Shaping a nanobody against a DUF4145 domain-containing protein

Let's begin with a leucine. It sits near the end of a helix in our target, a DUF4145 domain-containing protein, and offers a greasy side chain for a nanobody to gather around.

Here is the target: MEISKLDVATRQLESAIALHFSGGDYLAVVTLAGAAEEILGKLLQRTGKRAMIDHLIDLDRELTGGRPFEIIRQEINGVRNSLKHANDPNEDKIVVEPGEAIAMLGRAVVNYVSLTESATPAMVRVYRQLMKLHPDVAR

And here is the starting nanobody: QLQLVESGGGLVQAGGSLRLSCTASGSTFAMGWFRQGPGKEREFVAVIFTGTGSTYYVDSVKGRFTISRDNAKNTLYLQMNSLKSEDTAVYYCAAVISYFVPKIYWGKGTRVTVSS

This is the structural model for those sequences.
Amino acid sequence: MEISKLDVATRQLESAIALHFSGGDYLAVVTLAGAAEEILGKLLQRTGKRAMIDHLIDLDRELTGGRPFEIIRQEINGVRNSLKHANDPNEDKIVVEPGEAIAMLGRAVVNYVSLTESATPAMVRVYRQLMKLHPDVAR
Amino acid sequence: QLQLVESGGGLVQAGGSLRLSCTASGSTFAMGWFRQGPGKEREFVAVIFTGTGSTYYVDSVKGRFTISRDNAKNTLYLQMNSLKSEDTAVYYCAAVISYFVPKIYWGKGTRVTVSS
Repeated sequence: MEISKLDVATRQLESAIALHFSGGDYLAVVTLAGAAEEILGKLLQRTGKRAMIDHLIDLDRELTGGRPFEIIRQEINGVRNSLKHANDPNEDKIVVEPGEAIAMLGRAVVNYVSLTESATPAMVRVYRQLMKLHPDVAR
Repeated sequence: QLQLVESGGGLVQAGGSLRLSCTASGSTFAMGWFRQGPGKEREFVAVIFTGTGSTYYVDSVKGRFTISRDNAKNTLYLQMNSLKSEDTAVYYCAAVISYFVPKIYWGKGTRVTVSS
């Protein structure tokens, strides 16, 4: 089967959204949405546009007085990376809050909309949940 | 909407100490302190991340200021020791709810005056 990177990420995101709203395992949602978020972000950056991770890096720099970029990336993506890898021999256990799922879904949806200028009904559902949680969020 | 309420500002002699507090109305990913001195732009002072407990400070306050947080009370503290006249500023509590909401929430500020 030949499939575009956009279609890979779209299927991953739609599956993660379905799992989320059906009450599925939120660790699986973070992993699947995180994969989609990364693909969509990189596709968006290829067009010269800013991905969600670029905006989050800017926010972190403002919040921390300009701490090193690599530390920022580790903080922003730490949970997602810890759910995929076991590279740190000192990391035996991790804490993952349920709110990480809707957060990663939100990041992926923003990248998708920025890239395609469209949204699926499932993505609109994610947006509505985020607006209920954070009614002052601006797009 | 996240609300941040600061307290603990006041007038203090150089070399003295103050402790600032900030209570958040909800969960945060990170909380920190910024300050704005007379005729200056707002500048970063210190930040603490809720999950990891990691802290970062501007160089001019390292060793003198300590940021900490009581997670159960959603309360941020700044212990300020060995205060200098240069520390005179309005101190603002700042918070980020999560990285999916790229917004810093600000308190109204609490005034610190260091007299010599």

Every structure and binding outcome you will meet is predicted by computation rather than measured. Residues are numbered sequentially along each chain, without an antibody numbering scheme.

That leucine is the target's Leu63, and the binder's Phe34, Phe44, Val47, Val96 and Ile104 surround it. Nearby, binder Tyr56 meets target Arg67, while the binder's third hypervariable loop, CDR3, reaches across to target Leu56, Ala103, Leu130 and His134. Each variant is made from, and compared with, the best design so far, which I call the working design.

We start with A30L/F100N, and predicted affinity goes down. Binder Ala30 only grazes target Leu63, whereas binder Phe100, in CDR3, rests against target Ala103, Leu130 and His134. The variant has no reliable placement on the target. Removing a ring from a largely nonpolar patch is a plausible cause, but we cannot separate the two mutations.

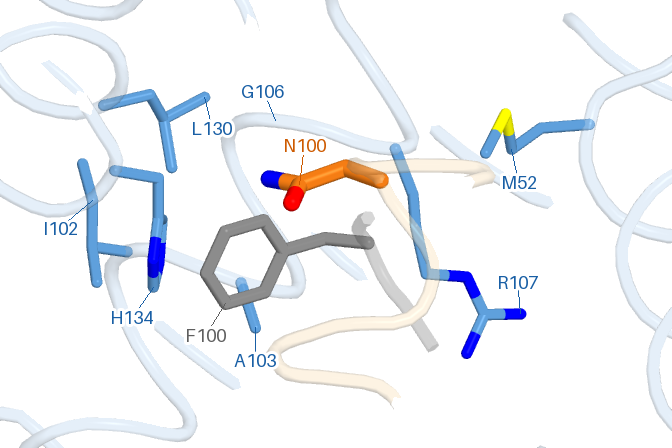
F100N is shown near target Ala103, Leu130 and His134, with the old side chain gray, the new one orange and the target's residues blue. These views use one predicted model apiece and draw its polar contacts as dashes; the text counts only contacts that most of the models share.

With I104P, the modelled binder holds the target less firmly. Ile104, late in CDR3, lies against target Leu59, Glu62 and Leu63; with proline, no convincing complex emerges. Proline has less reach and restricts the backbone, and either could matter.

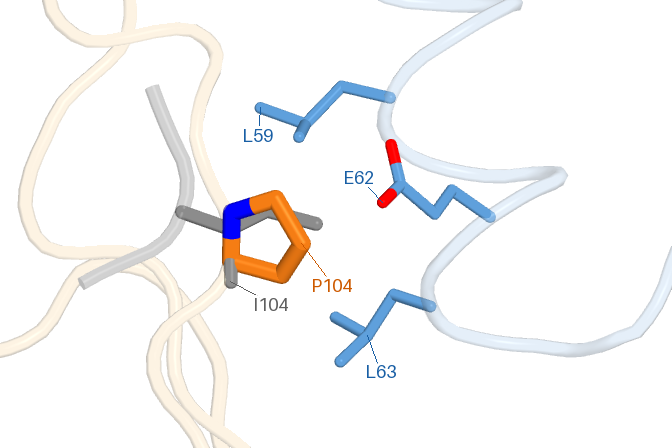
I104P is shown beside target Leu59, Glu62 and Leu63.

Against the working design, the Y56W variant wins on predicted affinity. Binder Tyr56 leans on target Arg67 and hydrogen-bonds to it. Tryptophan gives up the bond but covers target Arg67, Pro68 and Ile71, so a broader ring seems to suit this surface. Elsewhere, binder Thr52 and Ser54 gain hydrogen bonds to target Glu75, while binder Tyr99 loses its bond to target Asp60. We carry Y56W forward.

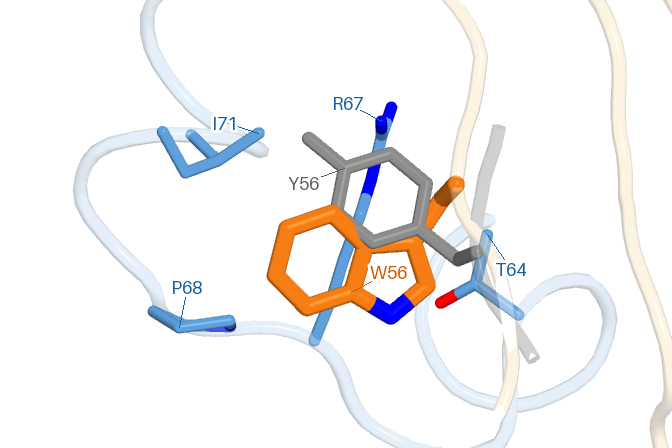
Y56W is shown with target Thr64, Arg67, Pro68 and Ile71.

If the binder undergoes Y99K/I104Y, the complex is expected to form far less readily. Binder Tyr99 lies on target Leu56 and Ile76, and binder Ile104 on target Glu62 and Leu63. The variant cannot be placed with confidence. A charge beside nonpolar residues could be costly, as could a bulky ring replacing the isoleucine.

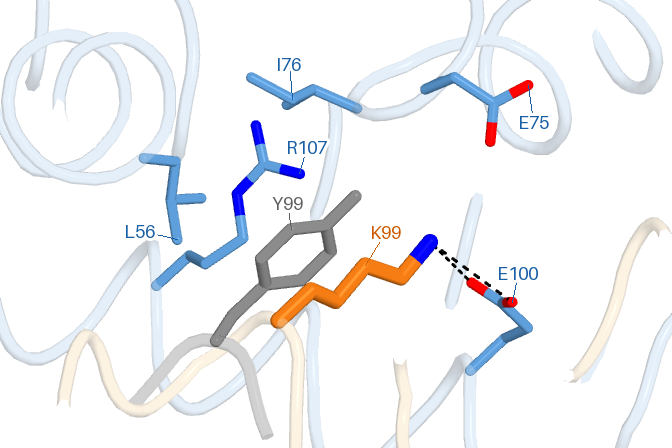
Y99K is shown among target Leu56, Ile76, Glu100 and Arg107.

Against the target, W56Q/Y99M makes for a worse predicted binder. Binder Gln56 still touches target Arg67 but lets go of Pro68 and Ile71. Binder Met99 keeps the tyrosine's partners, target Leu56 and Ile76. That makes me suspect the missing tryptophan, although binder Phe100 also slips off target Met52 and Arg107, and either mutation could contribute.

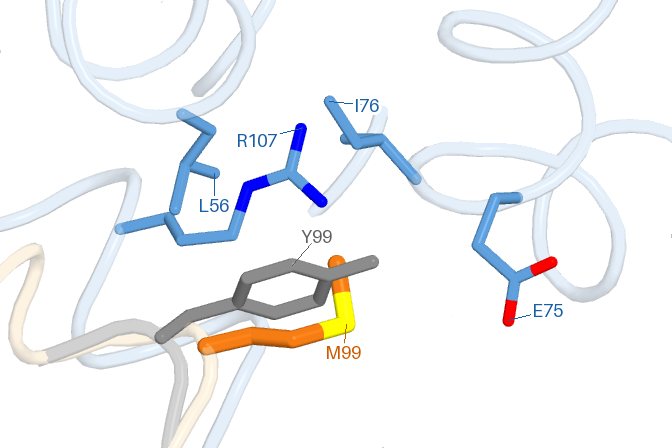
Y99M is shown with target Leu56, Glu75, Ile76 and Arg107.

Predicted affinity for the W56Y/P102F variant goes down sharply. We trade away the tryptophan that spans target Arg67, Pro68 and Ile71, and put a large ring at binder Pro102, which only brushes target Leu59. The ring may crowd or reshape CDR3, but there is no dependable structure in which to check.

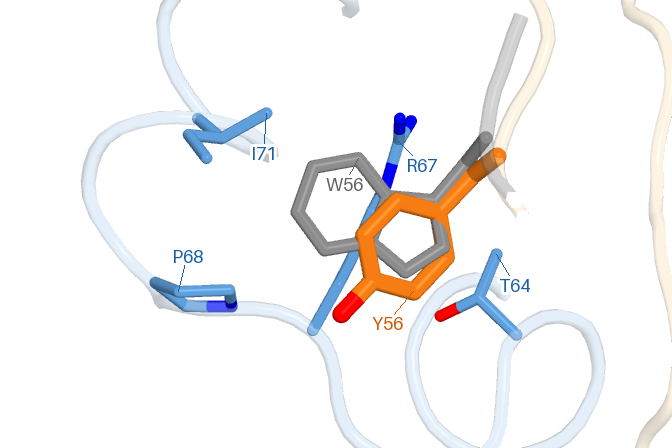
W56Y is shown beside target Thr64, Arg67, Pro68 and Ile71.

With A30F/P102V, the binder is predicted to hold the target much less firmly. Binder Ala30 and Pro102 scarcely reach target Leu63 and Leu59, respectively, and the variant's position is uncertain, so contacts don't explain the loss. Perhaps phenylalanine lacks room where the alanine sits.

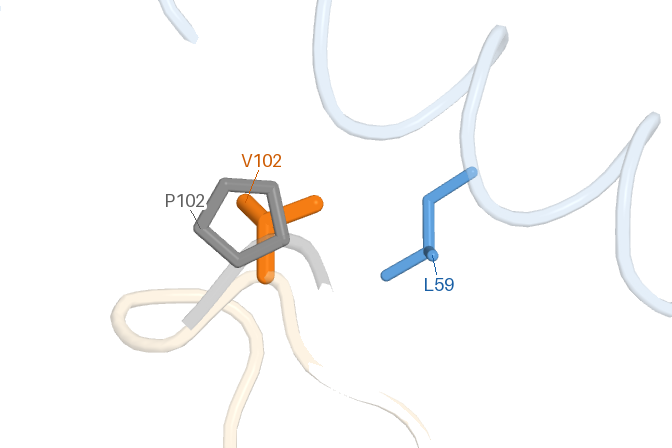
P102V is shown next to target Leu59.

Against the working design, the Y99N/F100R variant loses heavily on computed affinity. Both CDR3 rings go: Tyr99 from target Leu56 and Ile76, and Phe100 from a pocket of target Met52, Ala103, Gly106, Arg107 and Leu130. No trustworthy arrangement remains. Polar side chains probably suit these surfaces poorly, and the new arginine may repel target Arg107.

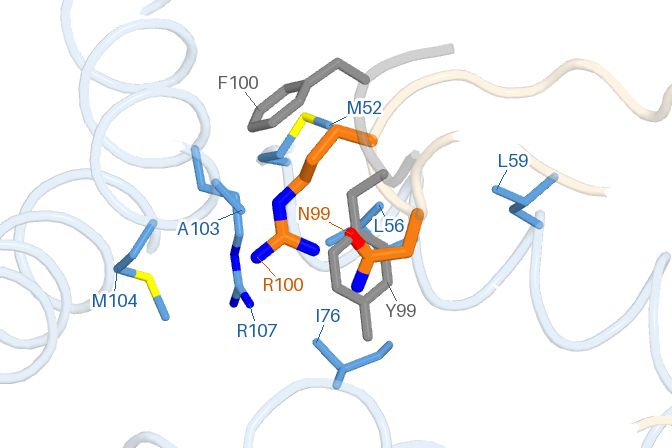
Y99N/F100R is laid onto the earlier design's pose, among target Met52, Leu56, Ile76, Ala103 and Arg107.

If we introduce F29Y/P102L, the complex is predicted to form more readily. Binder Phe29 has no consistent partner, and Tyr29 just brushes target Glu75. Binder Leu102 settles against target His55, where proline merely grazed Leu59, and binder Ile104 regains target Leu59. The leucine's longer nonpolar reach is a tempting explanation, though neither mutation is tested alone. Both join Y56W in the working design.

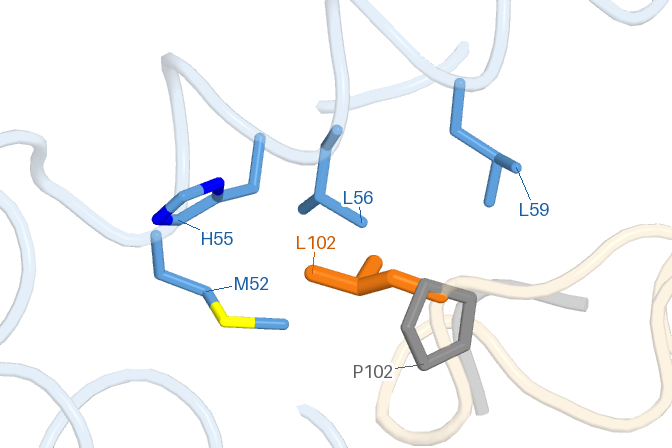
P102L is shown with target Met52, His55, Leu56 and Leu59.

W56Y on its own makes for a worse predicted binder. The tyrosine keeps target Arg67 but loses Pro68 and Ile71, while several CDR3 contacts shift. This single reversal supports the idea that tryptophan earns its place by covering more surface.

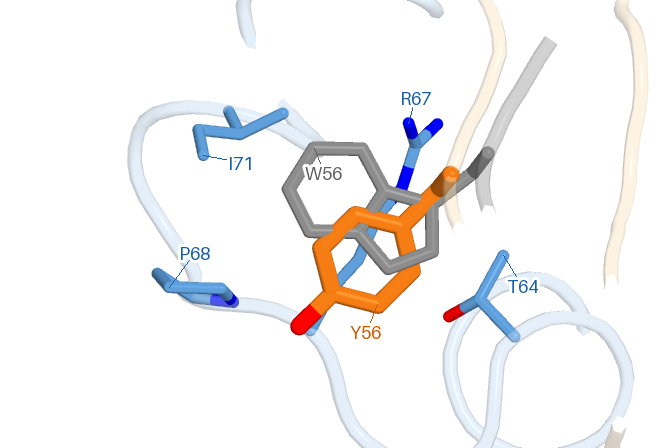
W56Y is shown against target Thr64, Arg67, Pro68 and Ile71.

Computed affinity for the W56Y/L102T variant falls. Binder Tyr56 again rests only on target Arg67. Binder Leu102 sits against target His55, but the shorter, more polar threonine only skims His55 and Leu59. Since W56Y is unfavorable by itself, we can't tell what the threonine contributes.

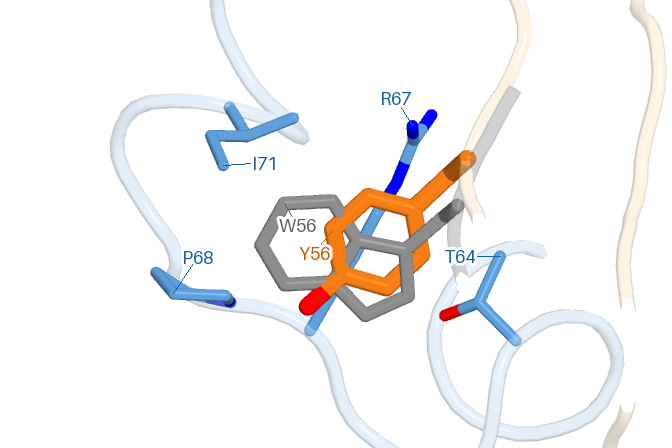
W56Y is shown near target Thr64, Arg67, Pro68 and Ile71.

With W56Y/V96M, the modelled binder grips the target far less firmly. Binder Val96, at the base of CDR3, nestles against target Leu59 and Leu63, and the variant finds no clear way to dock. The drop exceeds that for W56Y alone, which suggests that the longer methionine fits badly against those leucines.

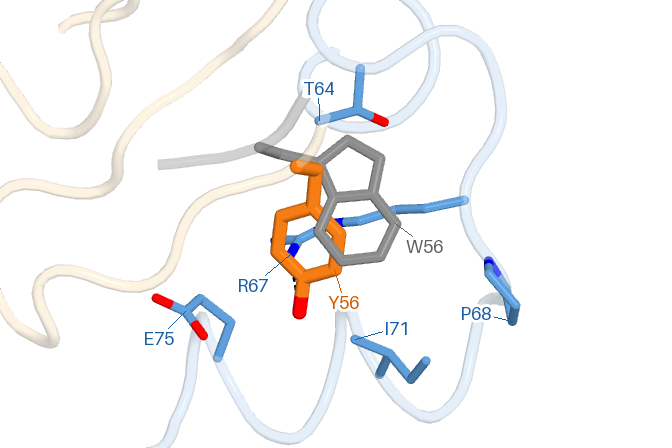
W56Y is shown with target Thr64, Arg67, Pro68, Ile71 and Glu75.

The F100D variant loses to the working design on predicted affinity. Binder Phe100 fills the space by target Ala103, Gly106, Arg107 and Leu130. Aspartate abandons those contacts and makes a backbone hydrogen bond to target Arg139. Here position 100 changes alone, and one polar bond apparently cannot replace a buried ring.

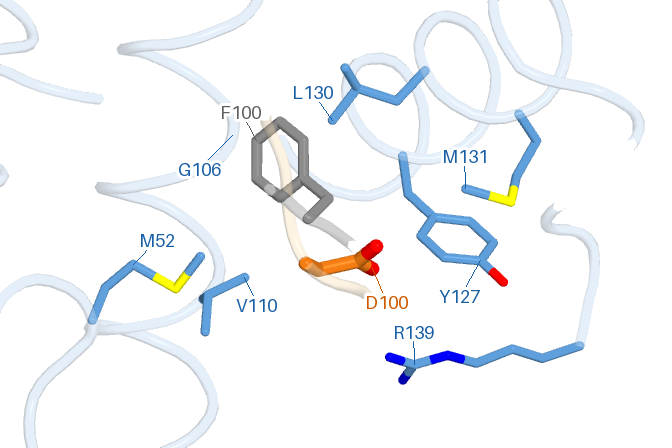
F100D is shown among target Met52, Gly106, Leu130 and Arg139.

If the binder undergoes I104L, its complex is expected to form less readily. Leucine keeps target Glu62 and Leu63 but misses Leu59. Binder Val96 also comes off target Leu63, and binder Trp56 off target Ile71. These two side chains are the same size, so the position of the branch seems to matter.

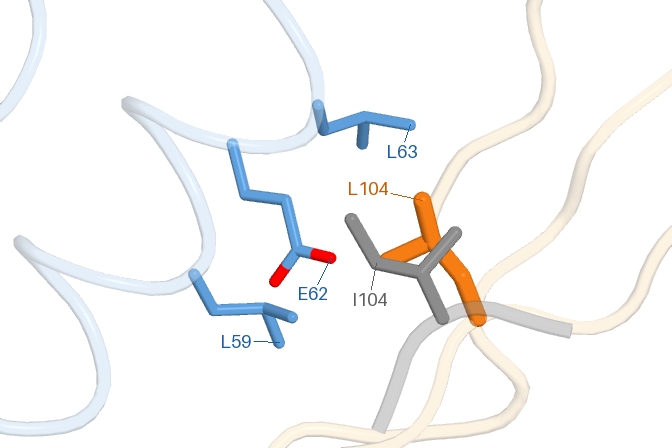
I104L is shown beside target Leu59, Glu62 and Leu63.

Against the target, I97P/S98N makes for a better predicted binder. Binder Ser98 touches target His134, and asparagine keeps that contact while adding a hydrogen bond. Binder Ile97 only grazes target His134 and Asp136, and proline grazes just Asp136, though it may steady CDR3. Binder Val101 also picks up target Asp136. The new bond is a plausible reason, but the mutations arrive together, and we carry both forward.

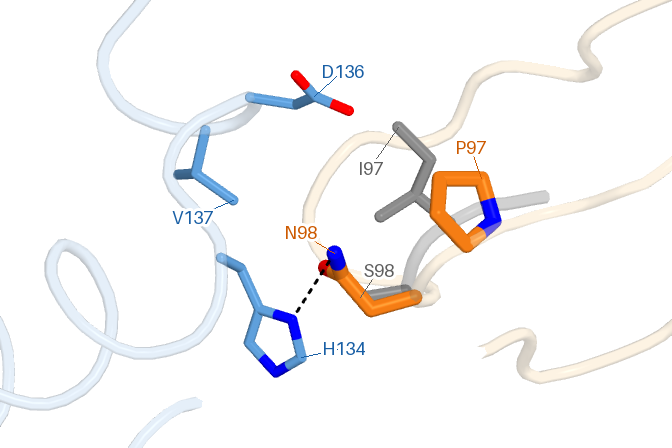
I97P/S98N is shown with target His134, Asp136 and Val137.

Predicted affinity for the N98T/F100Q variant drops steeply. Binder Thr98 loses the hydrogen bond and hardly reaches target His134. Binder Gln100 touches target Gly106 and bonds to its backbone, but gives up the ring's contacts with Met52, Ala103, Arg107 and Leu130. Two neighboring anchors appear to weaken at once.

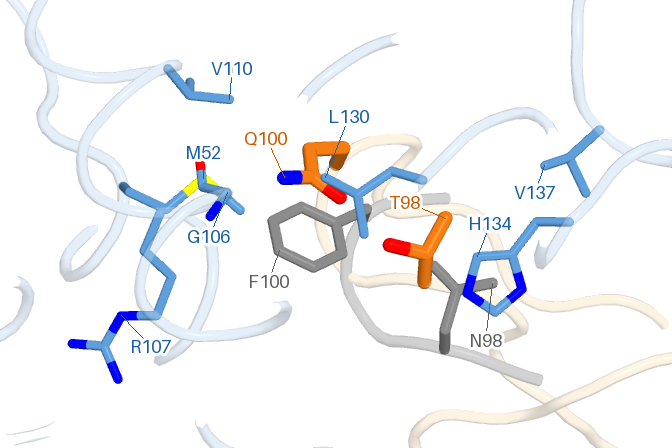
N98T/F100Q is shown near target Met52, Gly106, Arg107, Leu130 and His134.

With P97Y/I104V, the binder is computed to hold the target less firmly. Binder Tyr97 lies on target His134 and Val137, where proline only brushed Asp136, and binder Val104 keeps target Glu62 and Leu63. But binder Phe100 loses target Met52, Ala103 and Arg107, so the local gain may come at the price of unseating that ring.

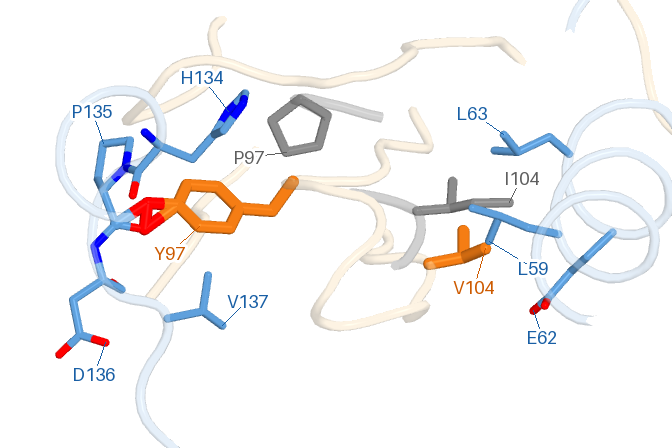
P97Y/I104V is shown with target Glu62, Leu63, His134, Asp136 and Val137.

Against the working design, the N98V/V101H variant loses on predicted affinity. The side chain of binder Val98 cannot hydrogen-bond, and it only skims target His134 and Val137. Binder His101 keeps target Val137 but drops Asp136. Binder Phe100 also leaves target Ala103 and Arg107, and new contacts from binder Leu102 to target Met52 and Leu59 apparently don't compensate.

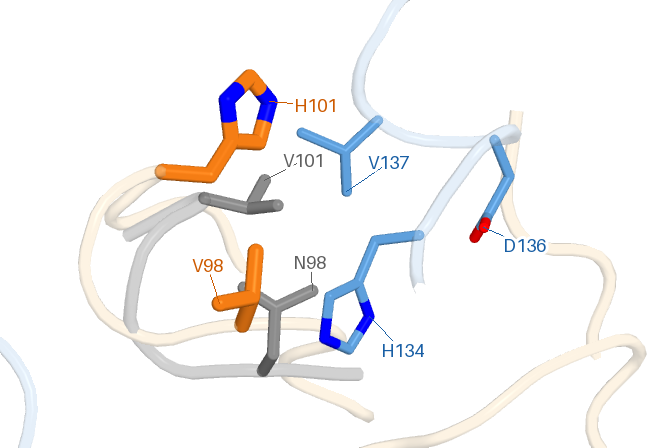
N98V/V101H is shown beside target His134, Asp136 and Val137.

So the best design overall carries F29Y/Y56W/I97P/S98N/P102L. It is predicted to bind far better than the starting nanobody, with moderate confidence in the modelled interface.

Here is its sequence: QLQLVESGGGLVQAGGSLRLSCTASGSTYAMGWFRQGPGKEREFVAVIFTGTGSTWYVDSVKGRFTISRDNAKNTLYLQMNSLKSEDTAVYYCAAVPNYFVLKIYWGKGTRVTVSS

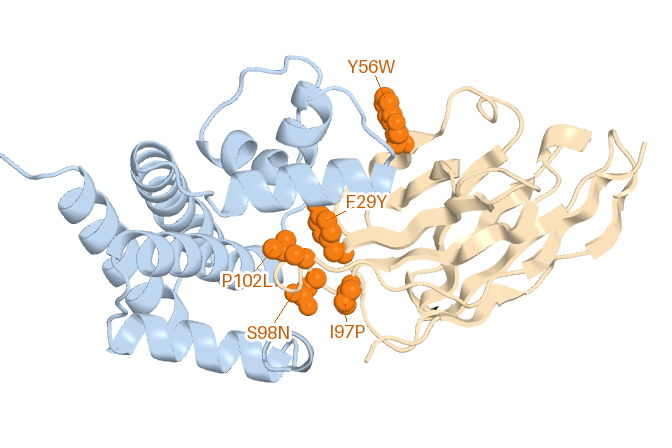
The whole final complex is shown with the target pale blue, the binder pale orange and the side chains that differ from the start as orange spheres.

What does this target want from a binder? The predictions favor a snug nonpolar collar around target Leu63, built from binder Phe34, Phe44, Val47, Phe49, Val96 and Ile104. They favor tryptophan at binder position 56, across target Arg67 and Pro68, and the small hydroxyl side chains of binder Thr52 and Ser54 bonding to target Glu75. In CDR3, they favor Tyr99 on target Leu56, Phe100 in the pocket by target Ala103 and Leu130, and Val101 on target Asp136 and Val137. They also favor binder Asn98 bonding to target His134 and binder Leu102 against target His55, though those gains are shared with binder Pro97 and Tyr29, respectively.

The predictions argue against shrinking the binder's ring at 56, putting polar or charged side chains at 100, or replacing the isoleucine at 104, even with leucine. Less certainly, because those mutations come in pairs, they also discourage extra bulk at binder positions 30 and 96, and strongly polar replacements at 99.